The target is a DUF1871 domain-containing protein from Planctomycetaceae.

Target sequence: MKLNIENRKYEFVLRSLHERWDPIGIYSEDAPYDEYARYASGVIKLLELGSQVNEIYDYLFSVETLSIGLKGDPKRTLEFAEWIKDSYSDEFK

Starting nanobody, numbered sequentially along the chain: QVQLQESGGGLVQPGGSLRLSCTASESVIRIYLMGWYRQISGKERELVARIFTGSGSTDYSDSVKGRFTITRDNTKNTVYLQMNSLKRGDTAVYYCNALVETPDEIELIWGQGTQVTVSS

Co-folded model of the target and the binder:
């Protein structure tokens, strides 16, 4: 497989969703990065649109509560949205 | 495949009003956001307004705040952009977009665009 900037962006966000957000609580060192894989592209699309933190938060909270079906954790999800916006910008500027 | 259908563009005098509409096809599982972008000739596509379907939160570019209003029909996959007090600088192709969930993935889709021309 050819590694390119788009694959690196996907891998970064995918790992971040599992390692730093993980609303289900399934992450461990040996766990596959597959639980949140389908949502990574949405995060990337929003970041590439220049979305604000609250917009990334709204997407992730909708994923958490509507797609995954959890009650939701606004504080954790907002903190992650803040972190991923800054970290993605630093990693791929 | 999900498609966006835009309408409402046209020619209008400075100070006039237009209302754009955009409807997503019924084949989506969920829409996370819908919005409007514009491309002024010779420039990059820029945000005009967008709305998040869960929270109802809205975002506007500074250049349109107080003049444009985005609304969503909660019973349809439709978003509207009410454009008041139009200026010659608002002349652009206006694109609808949506972040949608399909069975396979989360996709950002774009409409084909509608021309808005503000001229006397």
């Amino acid at each position: 497989m050819k590694l390119n900037i788009e694959n690196r962006k996907y891998e970064f966000v995918l790992r971040s969703l599992h390692e730093r957000w993980d609303p289900i609580g399934i992450y461990s060192e040996d766990a596959p990065y597959d639980e949140y894989a389908r949502y990574a592209s949405g995060v990337i699309k929003l970041l590439e649109l220049g979305s604000q933190v609250n917009e990334i938060y709204d997407y992730l909270f909708s994923v958490e509560t509507l797609s995954i079906g959890l009650k939701g954790d606004p504080k954790r999800t907002l903190e992650f949205a803040e972190w991923i916006k800054d970290s993605y910008s630093d990693e791929f500027k | 495949q999900v498609q966006l259908q835009e309408s409402g563009g046209g020619l209008v005098q400075p100070g006039g009003s237009l209302r754009l509409s955009c409807t997503a096809s019924e084949s989506v599982i969920r829409i996370y956001l819908m919005g409007w972008y514009r491309q002024i000739s010779g420039k990059e596509r820029e945000l005009v307004a967008r709305i998040f379907t869960g929270s109802g939160s809205t975002d506007y570019s500074d250049s349109v705040k107080g003049r444009f209003t985005i609304t969503r029909d909660n019973t349809k996959n439709t978003v509207y952009l009410q454009m008041n007090s139009l200026k010659r600088g608002d002349t652009a192709v206006y694109y609808c977009n949506a972040l949608v969930e399909t069975p396979d993935e989360i996709e950002l889709i774009w409409g084909q665009g509608t021309q808005v021309t503000v001229s006397s």

Every structure and outcome here is a prediction, and none rests on a binding measurement.

## Variant 1

Q: What does R30->I/E101->N/T102->R do to the nanobody?

A: It ranks far worse, with no reliable placement on the target. In the parent sequence, R30 in CDR1 and E101 in CDR3 hydrogen-bond to target S67, and E101 forms a salt bridge with target R38, which also bonds to the backbone of T102. Removing an acid and adding a base beside R38 may be unfavorable, though no edit is tested alone.

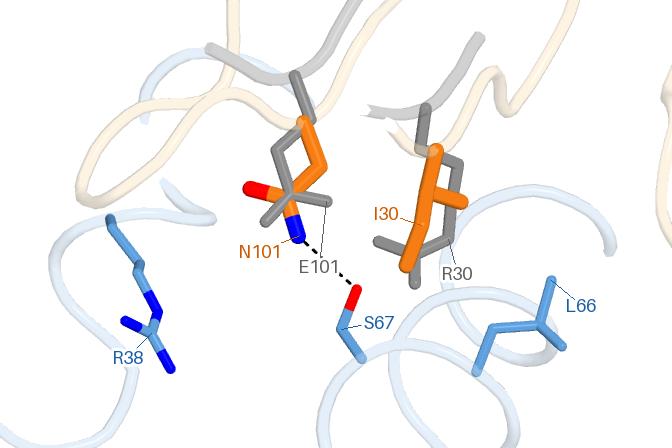
E101->N and R30->I near target R38, L66 and S67, with old side chains gray, new ones orange and target residues blue. Here and below, any dashes link polar atoms that lie close in one sampled model; the text goes by what most predictions agree on, which may be fewer bonds.

## Variant 2

Q: How does N97->W/L99->W/I106->E fare in CDR3?

A: It brings a large predicted loss and an uncertain binding mode. The parent's L99 nestles against target G42, K45, L46 and Y59, its I106 meets Y39 and Y59, and its N97 only grazes L49. Tryptophans could crowd this largely nonpolar surface, and glutamate would be costly to bury there.

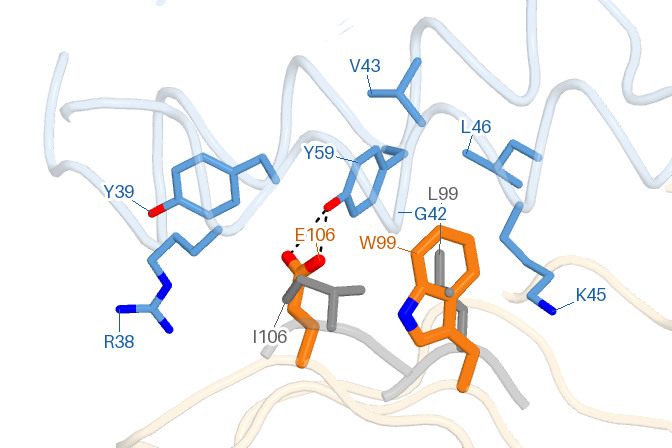
L99->W and I106->E near target Y39, G42, L46 and Y59.

## Variant 3

Q: What comes of R30->A/R50->G/L108->R?

A: The variant ranks far worse and cannot be docked with confidence. It removes the side chains through which R30 reaches target S67 and R50, in CDR2, pairs with target E55. CDR3's L108 lies against target K45 and L49, so arginine there might be repelled by the lysine.

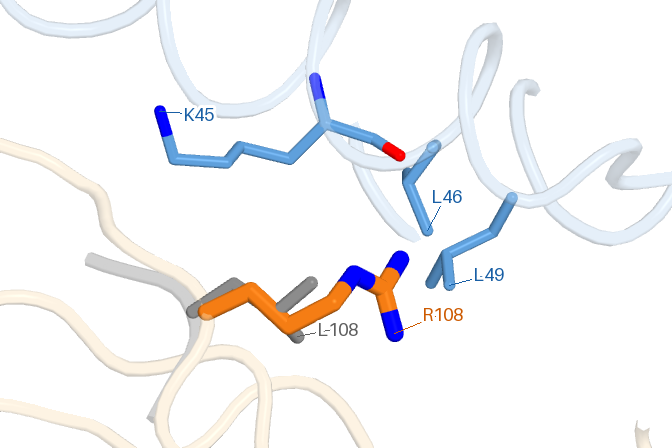
L108->R near target K45, L46 and L49, with the variant laid onto the parent's pose.

## Variant 4

Q: And R30->K/L33->I/F52->V?

A: This too is a large predicted loss, with no dependable structure to inspect. Lysine keeps the charge of R30 but shortens its reach, while valine offers less surface than CDR2's F52, which rests on target E55 and D58. CDR1's L33 only brushes target L46. These contacts do not readily explain so large a drop.

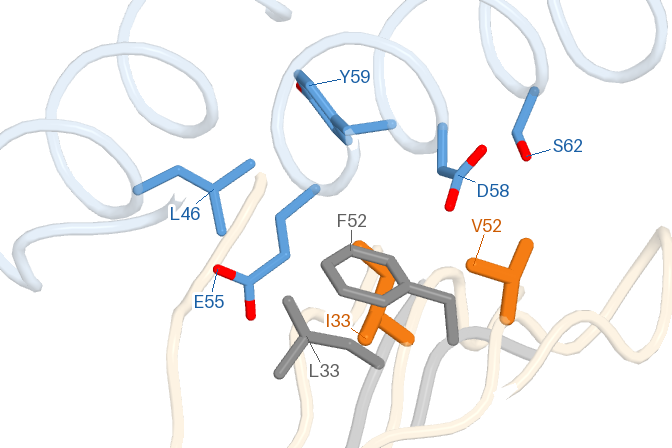
F52->V and L33->I near target L46, E55 and D58.

## Variant 5

Q: Where does R30->K/D104->Y/I106->T rank?

A: It ranks worse, and its position on the target is uncertain. D104 in CDR3 has little contact with target R38 to lose. The cost may instead come from weakening R30's hold on target L66 and S67, or from putting polar threonine against target Y39 and Y59.

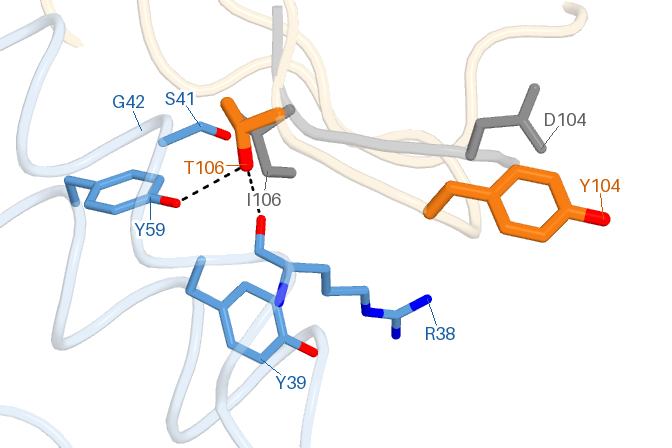
I106->T and D104->Y near target R38, Y39 and Y59.

## Variant 6

Q: What happens with L33->M/R50->V/D59->N/L108->A?

A: The ranking is about level, and the parent sequence stays. V50 gives up the salt bridge to target E55, but N59 replaces a like-charge clash with a hydrogen bond to that same residue. A108 keeps target K45 and loses L49, which M33 lightly touches. The binder's R30 and Y32 also lose their hydrogen bonds to target S67. Gains may offset losses, and evidently none of the lost contacts is indispensable here.

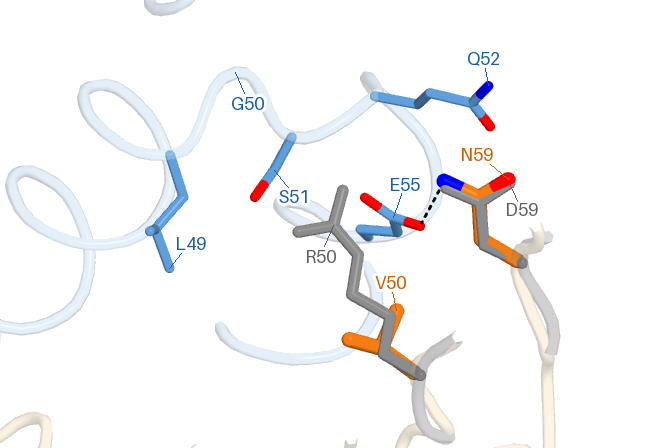
R50->V and D59->N near target S51, Q52 and E55.

## Variant 7

Q: What is the effect of S57->Q/D59->H/E101->W?

A: A large predicted loss follows, and no trustworthy complex emerges. CDR2's S57 is marginal to the interface, and its D59 has already been replaced without overall harm. That casts suspicion on W101, which cannot pair with target R38 as glutamate does, though histidine at binder position 59 could also contribute.

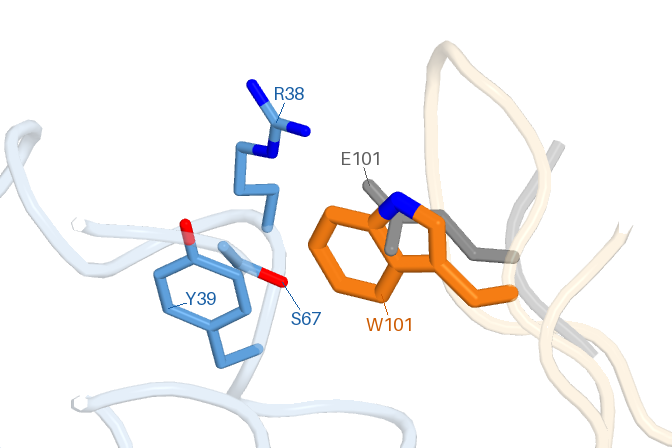
E101->W near target R38, Y39 and S67.

## Variant 8

Q: How does R50->T/E101->R/I106->F/L108->P compare?

A: It ranks far worse, with its docking unresolved. The parent's salt bridges to target E55 and R38 both lose their binder partners, and R101 would face a like charge. Phenylalanine may be too bulky beside target Y39 and Y59, while proline could distort the end of CDR3.

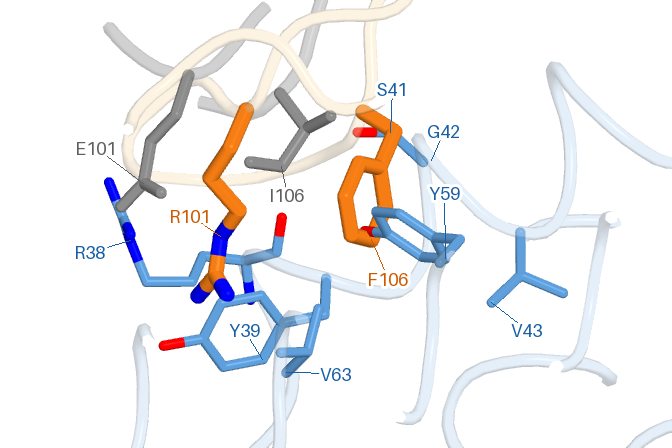
I106->F and E101->R near target R38, Y39 and Y59, with the variant laid onto the parent's pose.

## Variant 9

Q: What does I106->V do on its own?

A: It ranks better and becomes the parent sequence. Valine preserves the contacts with target Y39 and Y59 and the backbone hydrogen bond to S41. It adds contact with target G42 and a bond between its own backbone and that of R38. The shorter nonpolar side chain may let CDR3 settle closer to the helix.

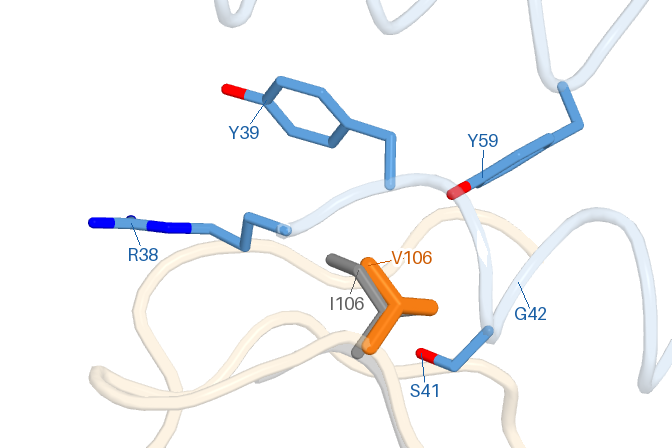
I106->V near target R38, Y39, S41, G42 and Y59.

## Variant 10

Q: What follows from Y32->A/F52->E/L99->I/D104->N?

A: The result is a predicted loss, with the nanobody sitting differently. A32 loses the tyrosine's contacts with target Y59, S62, V63 and S67. E52 makes no lasting contact, perhaps repelled by target E55 and D58. I99 leaves the K45, L46 and Y59 patch for target L66 and S67, and N104 stays peripheral. Losing both aromatic side chains may have helped dislodge the binder.

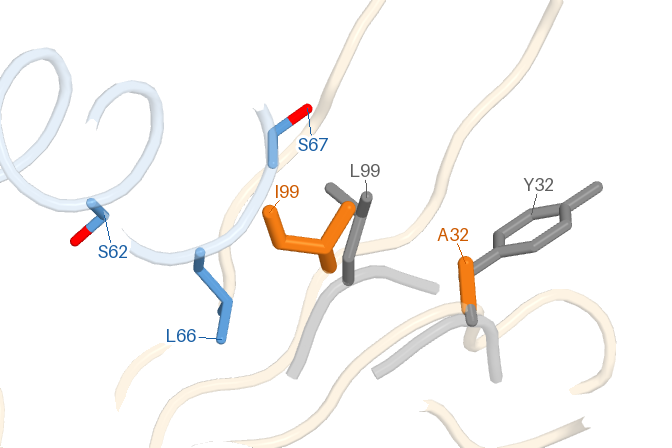
L99->I and Y32->A with target S62, L66 and S67, the old binder laid onto the new pose.

## Variant 11

Q: What does F52->T/G54->R/E107->D change?

A: It ranks far better, and all three edits carry forward. T52 still lies against target E55 and D58 and now hydrogen-bonds to D58. Where glycine only skimmed target S62, R54 forms a salt bridge with D58 and leans on F61. D107 comes just within reach of target K45, and the binder's L33 gains contact with E55. A hydroxyl and a positive charge in CDR2 plausibly suit this acidic stretch, although the edits share the credit.

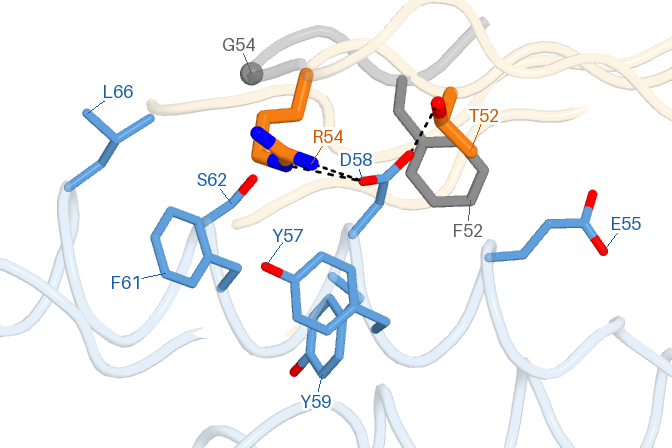
F52->T and G54->R near target E55, D58 and F61.

## Variant 12

Q: How does V28->I/T53->S/R54->G/V106->T turn out?

A: It ranks worse. G54 surrenders the salt bridge to target D58 and the contact with F61, a likely cause. T106 adds hydrogen bonds to target Y59 and the R38 backbone but loses its packing against Y39, so extra hydrogen bonds do not guarantee a gain. Binder positions 28 and 53 have no steady contact before or after.

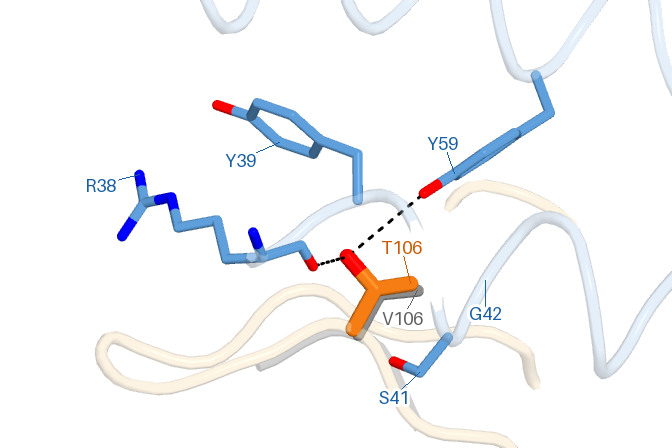
V106->T near target R38, Y39, G42 and Y59.

## Variant 13

Q: Does P103->Q matter by itself?

A: The ranking is essentially unchanged, so the edit is not kept. Glutamine makes the same backbone hydrogen bond to target R38 as proline, which probably explains the tolerance at this CDR3 position. The binder's L99 also picks up contact with target G42.

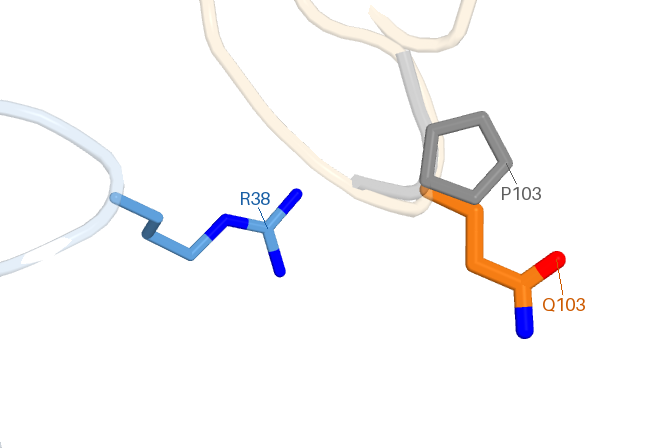
P103->Q near target R38.

## Variant 14

Q: What about N97->V/P103->Q/D104->Y/V106->I?

A: This is a predicted gain, and it becomes the parent sequence. V97 loses a faint contact with target L49, and Q103 and Y104 only graze R38, with the backbone bond at position 103 gone. I106 keeps target Y39, Y59 and S41 but gives up G42, which the binder's L99 now touches. The contacts do not explain the gain. Since valine alone ranked better earlier, the return to isoleucine cannot be assumed to help.

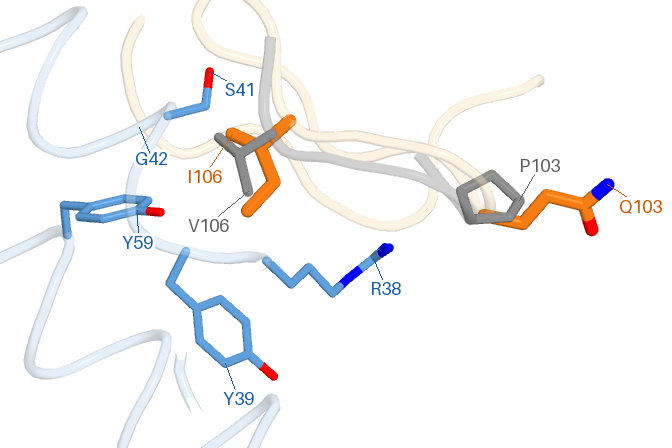
V106->I and P103->Q near target R38, Y39, G42 and Y59.

## Variant 15

Q: What does Y104->H do?

A: It ranks about the same, and tyrosine stays. Either ring makes only glancing contact with target R38, suggesting that this position contributes little directly.

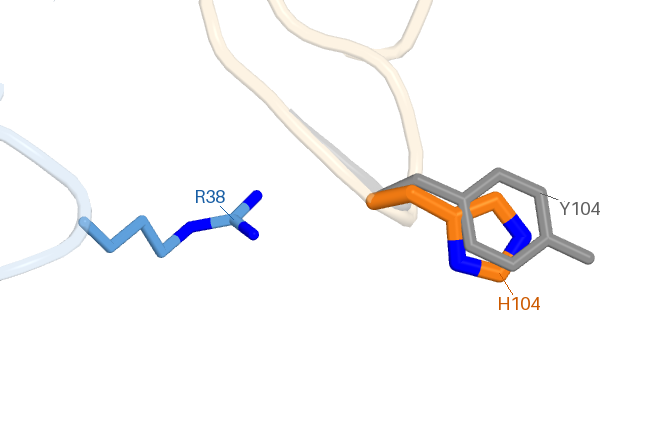
Y104->H near target R38.

## Variant 16

Q: How does R50->F/Y104->Q/I106->K perform?

A: It shows a large predicted loss and has no credible placement. F50 cannot form the salt bridge to target E55, though variant 6 managed without it, and Y104 had little contact to lose. Lysine at binder position 106 is a plausible cause, since it puts a charge against target Y39 and Y59, close to positive R38.

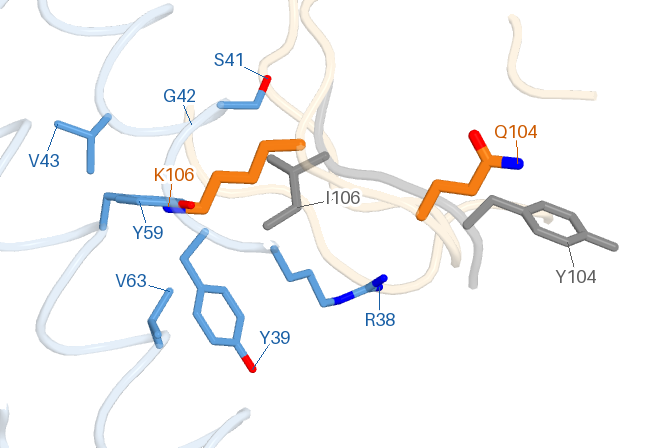
I106->K and Y104->Q near target R38, Y39 and Y59, with the variant laid onto the parent's pose.

## The resulting design

Variant 14 is the best overall. It carries F52->T/G54->R/N97->V/P103->Q/D104->Y/E107->D, ranks far better than the start and has a confidently predicted interface.

Final sequence: QVQLQESGGGLVQPGGSLRLSCTASESVIRIYLMGWYRQISGKERELVARITTRSGSTDYSDSVKGRFTITRDNTKNTVYLQMNSLKRGDTAVYYCVALVETQYEIDLIWGQGTQVTVSS

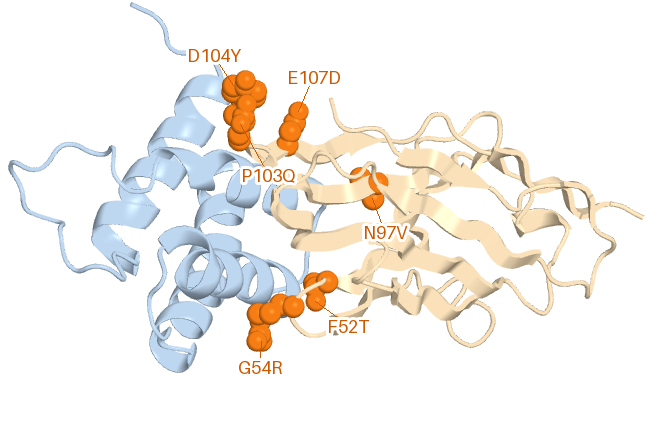
The whole final complex, with the target pale blue, the binder pale orange and side chains that differ from the start as orange spheres.

The predictions favor a nonpolar core on the target's helices. Binder L99 covers G42, K45, L46 and Y59, while valine or isoleucine at position 106 meets Y39 and Y59. Binder Y32 lies against target Y59, S62 and V63, and Y37 and L108 cover target L49.

Around that core, they favor complementary polar groups. Target D58 takes hydrogen bonds from binder T52 and S55 and a salt bridge from R54. In the final model, binder R50 pairs with target E55, E101 with R38, and D107 with K45. Binder positions 103 and 104 tolerate some change.

The predictions argue against replacing R30 or E101, putting charged, polar or aromatic residues at binder position 106, and placing like charges opposite target R38, K45 or D58. These cautions come from combined edits, so each is an inference.